# Fitting a two-helix minibinder to a Tulasnella protein

The target was a transcription factor domain-containing protein from the fungus Tulasnella calospora MUT 4182, and the sequence used may cover just one domain.

Target sequence: MLLNHPTLTTDSWTLYIKASILISMVRSFNSRHWIFAASKDSEMSPASHGSPTESEEFRHLDQLIASFTANIPRAFRDPVGTKVDPLLYMVHLLPHVAMIQLHDPHAKPDSPNDYSTRQMLAATRSILDLIYKLCGTTYDLLHMDHSCSFGWFLAGASIIRFLKVKIDAKDGEEVMRLEQELGIVKYTHSI

The binder began as a 64-residue design with two helices.

Starting sequence: MLEEELELLEKIFKIMGKHAKAYAESISESSDEGEKEKYEAFKKQMEKLNKEFKELKEEYKKKQ

The site lay on the target's helices, between Arg125 and Asp171, and mixed greasy, aromatic and charged side chains. Below, residues numbered up to 64 belong to the binder and higher ones to the target. Structures and binding effects alike were predicted from computer models, and none was measured.

Each mutant was built on and compared with the best design so far, called the template. The first template was the starting design, which could not be placed on the target with confidence.

## Along the two helices

Ile12Leu/His19Tyr/Phe42Ala/Leu49Ile reduced predicted binding. It reshaped three side chains and removed an aromatic ring, with swaps in both helices. Neither design had a trustworthy pose, so contacts could not explain the loss.

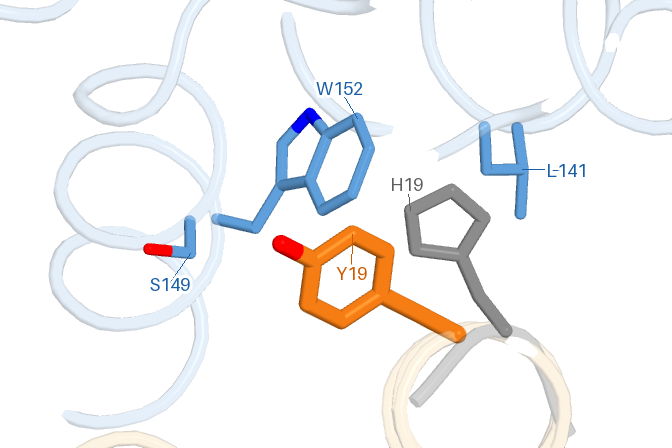
His19Tyr near the target's Leu141, Ser149 and Trp152, with the old binder laid onto the new pose, the old side chain in gray, the new one in orange and target residues in blue. Throughout, dashed lines are the polar contacts of just the one model drawn; the description keeps to bonds found in a majority of the models.

Glu5Asn left predicted binding essentially unchanged. Removing a negative charge near the start of helix 1 left the binder's placement uncertain, and the swap was not kept.

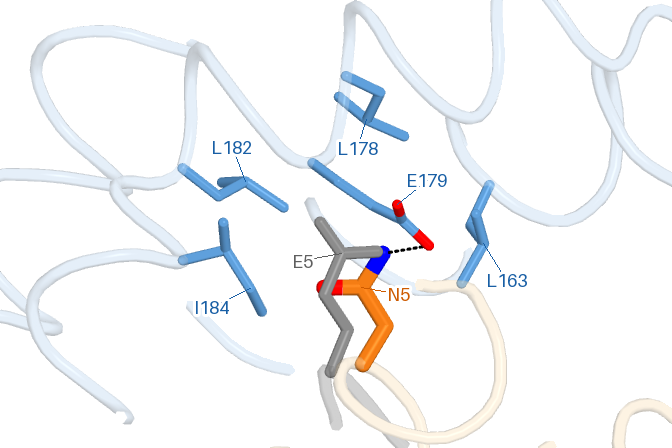
Glu5Asn with the target's Leu163, Leu178, Glu179, Leu182 and Ile184.

Phe42Ala/Phe53Val brought a predicted loss. Two large rings on helix 2 gave way to small side chains. That may have cost hydrophobic packing, but there was no reliable pose to check.

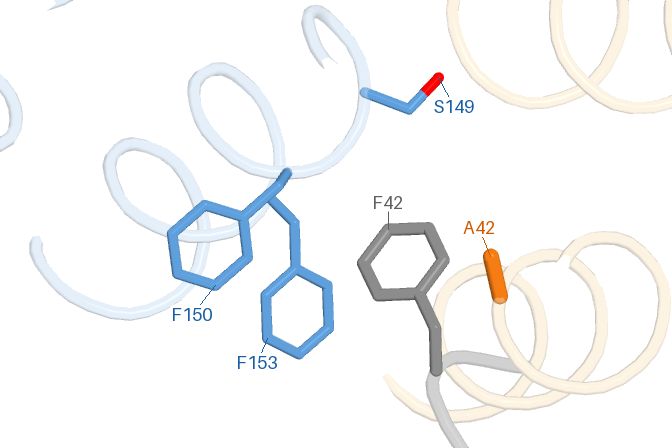
Phe42Ala beside the target's Ser149, Phe150 and Phe153.

With Ala22Gly/Leu56Pro, predicted binding was also reduced. Glycine makes a helix more flexible, and proline interrupts its backbone hydrogen bonds, so weakened helices were a plausible cause. The binder's position remained unresolved, and the starting design stayed the template.

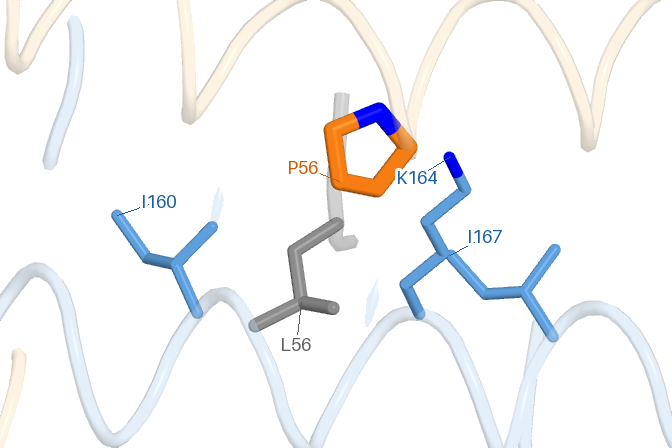
Leu56Pro near the target's Ile160, Lys164 and Ile167, with the old binder laid onto the new pose.

## Helix 1 beside Asp129 and Tyr132

Leu8Arg produced a large predicted gain. The binder now had a well-defined pose, in which Arg8 formed a salt bridge with the target's Asp129 and lay against Tyr132. Arginine suits such a spot because its long stem can rest on a ring while its charged tip reaches an acid. Leucine offered only the greasy part, so the charge probably helped settle the binder in one orientation. This mutant became the template.

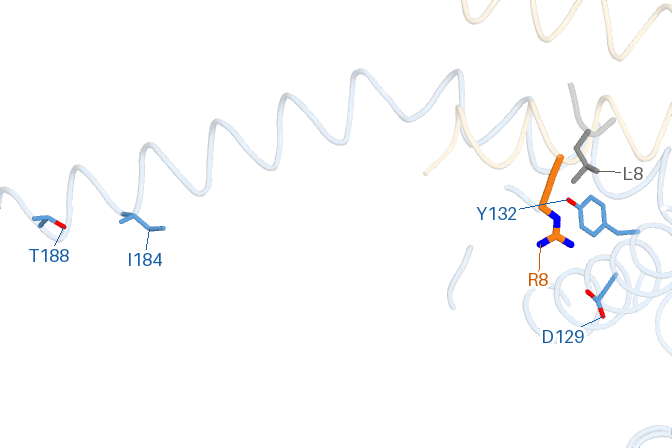
Leu8Arg with the target's Asp129, Tyr132, Ile184 and Thr188.

Arg8His sharply reduced predicted binding. Histidine still leaned on the target's Tyr132, but the salt bridge to Asp129 was gone. Since histidine is shorter and mostly uncharged, this suggested that reach and positive charge mattered beyond simply covering the tyrosine. Arg8 stayed.

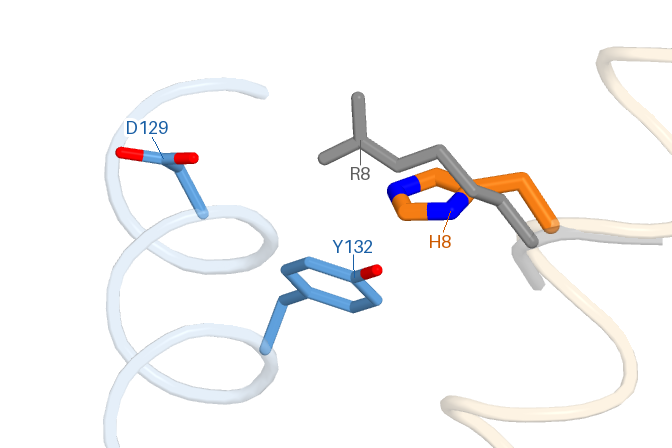
Arg8His next to the target's Asp129 and Tyr132.

## Helix 2 across Ile160 to Ile167

Glu5Ile/Gln45Lys/Glu52His/Leu56Ile gave a large predicted loss, and the pose became uncertain again. In the template, Glu5 had formed salt bridges with the target's Arg125 and Lys166, which isoleucine cannot do. Gln45 had rested on Phe153, Glu52 had grazed Ile160, and Leu56 had nestled among Ile160, Leu163, Lys164 and Ile167. Lost charge pairing and altered packing were both plausible causes, but the swaps could not be separated.

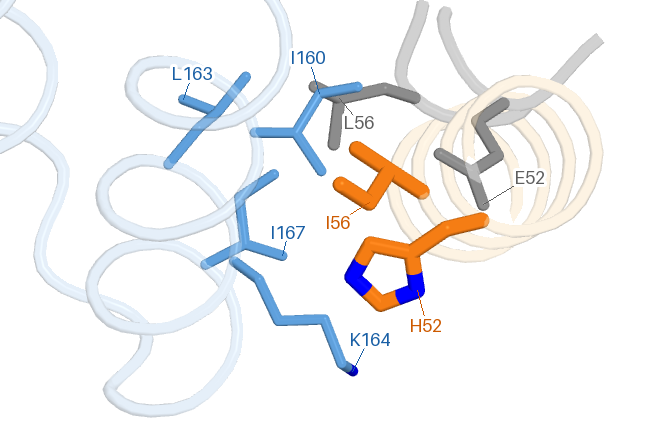
Leu56Ile and Glu52His with the target's Ile160, Leu163, Lys164 and Ile167.

Leu56His alone greatly reduced predicted binding and left no dependable pose. Leucine had sat on a patch made of the target's aliphatic side chains and the hydrocarbon stem of Lys164. A flat, polar ring probably matched that surface poorly. The template kept Leu56.

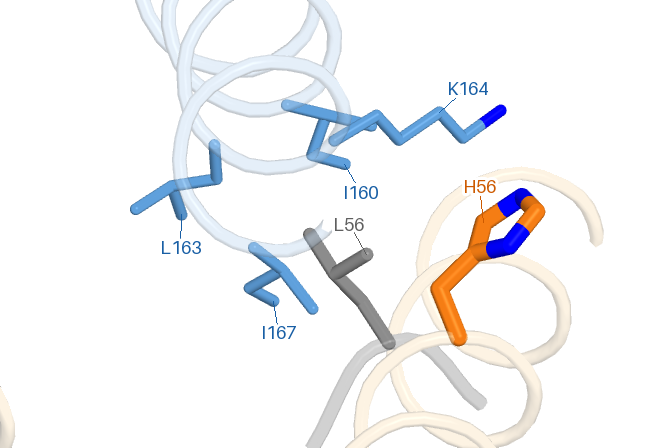
Leu56His laid onto the template's pose, beside the target's Ile160, Leu163, Lys164 and Ile167.

## Around His146 and the neighboring hydrophobic face

Lys38His/Phe42Asp greatly improved predicted binding. Lys38 had made no consistent contact with the target, and His38 only brushed His146. Position 42 changed more, trading phenylalanine's packing against Ser149 and Phe153 for an aspartate hydrogen bond to His146.

Helix 1 gained contacts too: Ile15 met the target's Trp152, and Tyr23 hydrogen-bonded to the backbone of Leu142 and Met144. A small polar residue at 42 may have let the binder sit better, though neither swap was tested alone. Both entered the template.

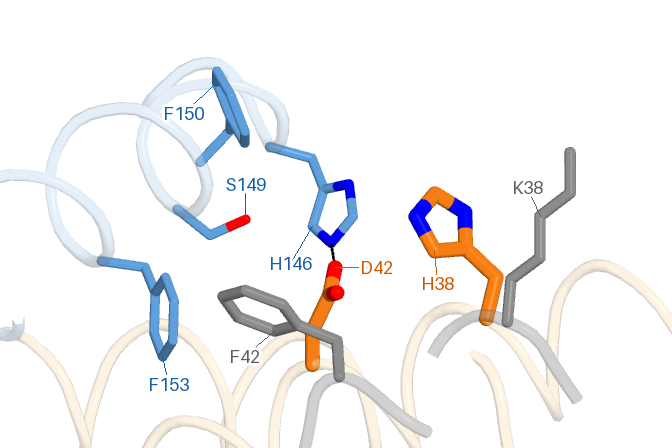
Phe42Asp and Lys38His with the target's His146, Ser149, Phe150 and Phe153.

Leu6Ile/Asp42Asn led to a predicted loss. Ile6 lay against the target's Leu163 just as Leu6 had, whereas Asn42 lost the hydrogen bond to His146 and only skimmed Ser149. The binder's Ile15 also came away from Trp152, and its Met46 from Ser149. Aspartate and asparagine are nearly the same size, so the charged group may have been important, although a role for Ile6 could not be excluded.

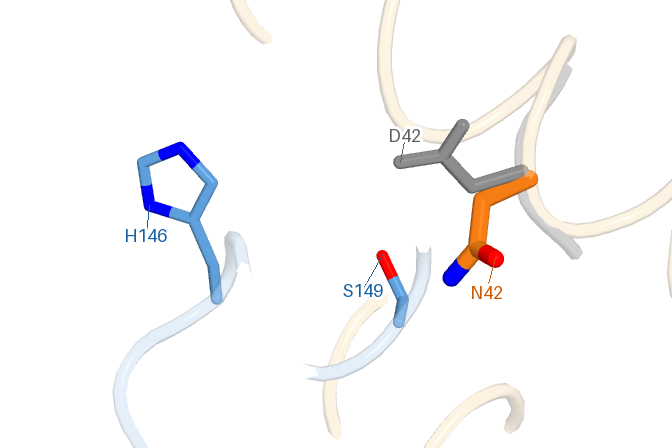
Asp42Asn near the target's His146 and Ser149.

For Ile12Val/Tyr39Arg/Leu49Ala/Glu59Tyr, the predicted loss was large, and the binder could no longer be placed reliably. Ile12 had been tucked against the target's Leu128, Ile131 and Tyr132, while Leu49 had covered Phe153, Gly156, Ala157 and Ile160. Shrinking both could have left gaps in the interface.

The other swaps complicated that reading. Tyr39 had rested on the target's His146, and Glu59 had touched Ile167 while lying close to the like-charged Asp168. Any benefit from removing that repulsion was hidden in the overall loss.

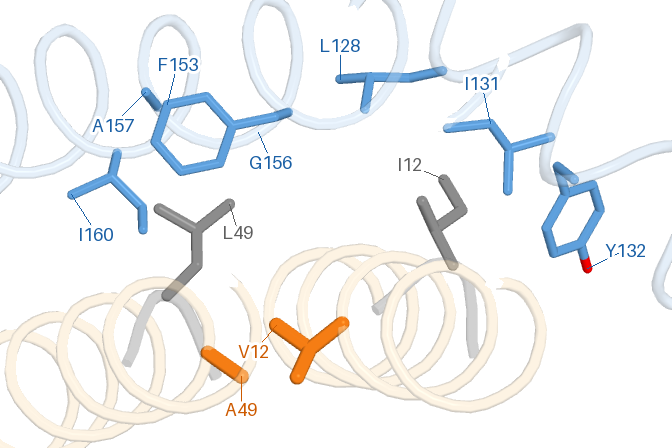
Leu49Ala and Ile12Val laid onto the template's pose, with the target's Leu128, Ile131, Tyr132, Phe153, Gly156, Ala157 and Ile160.

His19Tyr, this time by itself, made no real difference to predicted binding. Histidine had touched the target's Leu141, His146 and Trp152. Tyrosine packed against Leu141, Met144, Ser149 and Trp152 and hydrogen-bonded to the backbone of Asp145 and His146. Elsewhere, the binder's Ile15 reached Leu134 and its Glu52 pressed closer to Ile160. The contacts did not explain why this richer interface brought no gain, and the template retained His19.

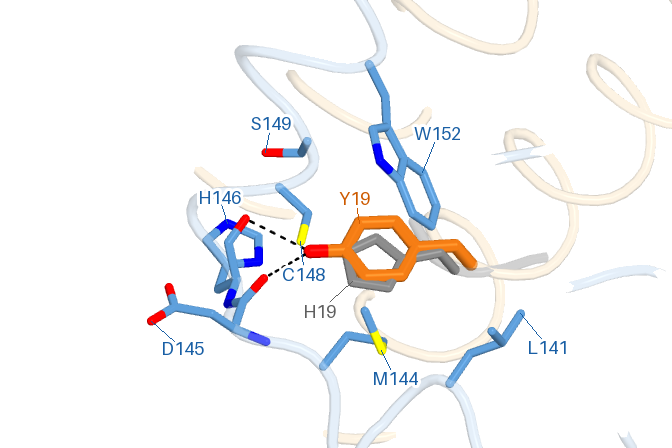
His19Tyr among the target's Leu141, Met144, Asp145, His146, Ser149 and Trp152.

## From Leu141 to the Ile167 edge

Ile15Leu/Glu52Gly/Glu59Leu/Lys63Ser improved predicted binding. Ile15 had contacted the target's Ile131, Cys135 and Trp152. Leucine, which branches farther from the backbone, gave up Ile131 but added Leu134 and Leu141. Leu59 lay against Lys164 and Ile167 without placing a negative charge beside Asp168. Either swap could have helped by better matching its surroundings.

Gly52 made only glancing contact with the target's Ile160 and Lys164. Ser63 gave up lysine's salt bridge to Asp171 and merely brushed that residue and Ile167. Helix 1 adjusted as well: Leu2 gained Leu163 and Ile167, and Glu5 gained Leu163 but lost its bridge to Lys166. The binder's Leu6 and Phe13 left Leu163 and Ile159, respectively. All four swaps passed into the template, with their individual effects unknown.

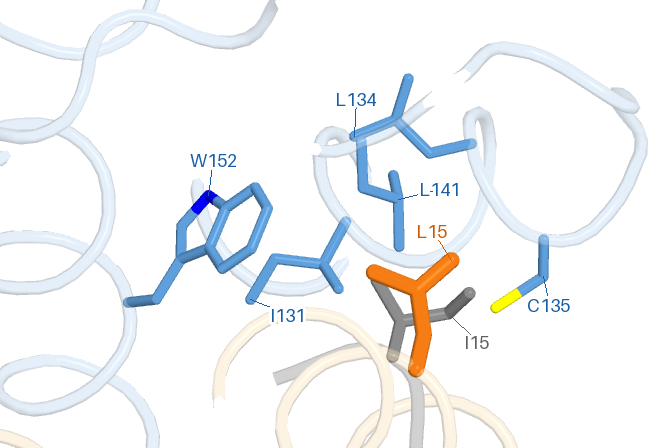
Ile15Leu with the target's Ile131, Leu134, Cys135, Leu141 and Trp152.

Predicted binding fell steeply with Lys11Val/Ala22Tyr/Leu49Thr/Tyr60Met, and no clear pose remained. Lys11 had lain along the target's Tyr132, Ala22 against Leu142 and Tyr60 against Ile167. Leu49 had spanned Phe153, Gly156 and Ala157, a nonpolar surface that a short, polar threonine would be expected to cover poorly. Tyrosine might also have been too bulky at 22, but no swap was isolated.

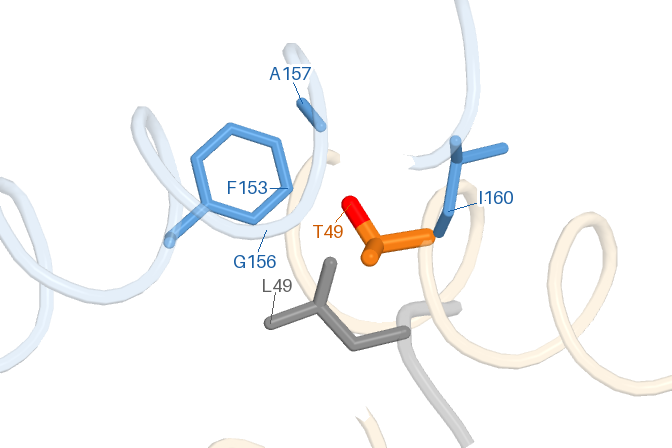
Leu49Thr facing the target's Phe153, Gly156, Ala157 and Ile160.

Leu15Met/Lys18Tyr/His38Asp/Glu55Ile caused a large predicted loss. Met15 kept the target's Leu134, Cys135 and Leu141 but lost Trp152. Lys18 had grazed Leu141, His38 by now packed against and hydrogen-bonded to His146, and Glu55 had formed a salt bridge with Lys164. None of their replacements held a lasting contact.

The whole binder shifted. Its Phe13 regained the target's Ile159, but Leu2 came away from Leu163 and Ile167, and Glu5 from Leu163. Losing polar links at both ends of helix 2 may have contributed, and the template stayed as it was.

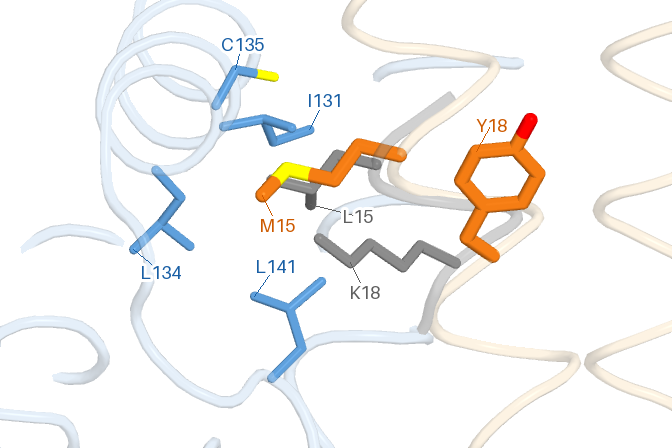
Leu15Met and Lys18Tyr near the target's Ile131, Leu134, Cys135 and Leu141, with the old binder laid onto the new pose.

Phe13His/Asp42Ala/Phe53Trp/Leu59Val strongly reduced predicted binding and left the placement in doubt. Phe13 had covered the target's Gly156 and Ile160. Asp42, in this template, had hydrogen-bonded to Ser149 and rested against Phe153. Phe53 had only brushed Ile160, while Leu59 had packed against Lys164 and Ile167. The mutant made one hydrophobic contact residue polar, shortened another, enlarged a ring and removed a hydrogen-bonding group, any of which could have contributed.

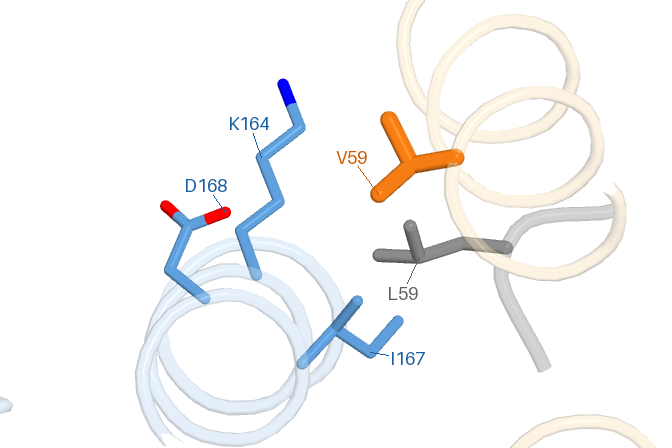
Leu59Val beside the target's Lys164, Ile167 and Asp168.

## The whole interface

The best design carried Leu8Arg/Ile15Leu/Lys38His/Phe42Asp/Glu52Gly/Glu59Leu/Lys63Ser. Its predicted binding was greatly improved over the start, and its interface was modelled with confidence.

Final sequence: MLEEELERLEKIFKLMGKHAKAYAESISESSDEGEKEHYEADKKQMEKLNKGFKELKELYKKSQ

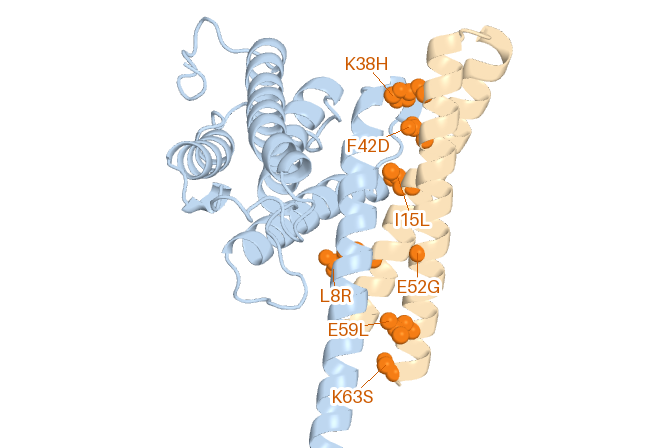
The final complex, with the target in pale blue, the binder in pale orange and side chains that differ from the start as orange spheres.

The predictions favored a broad hydrophobic face with polar contacts around it. On helix 1, Leu9, Ile12, Phe13, Leu15 and Met16 covered the target from Leu128 to Ile160, including Trp152. Leu2 reached Leu163 and Ile167, while either histidine or tyrosine served at 19. On helix 2, the predictions favored leucine at 49 over Phe153, Gly156 and Ala157, and at 56 and 59 around Lys164. Leu56 had the most direct support, from a single swap.

Among the polar positions, arginine at 8 was clearly preferred to leucine or histidine, although the final model retained only its packing against Tyr132, without the Asp129 salt bridge. The favored design also placed His38 against His146, Asp42 against Ser149, and glutamates at 5 and 55 opposite Arg125 and Lys164. The evidence favoring those residues came from combined swaps and was less certain.

The predictions argued against histidine at 8 or 56 and, more tentatively, against shrinking 12 or 49, removing the acid at 42, or putting proline in a helix. They favored matching each side chain's size and charge to its patch of the target, since extra contacts alone did not guarantee a predicted gain.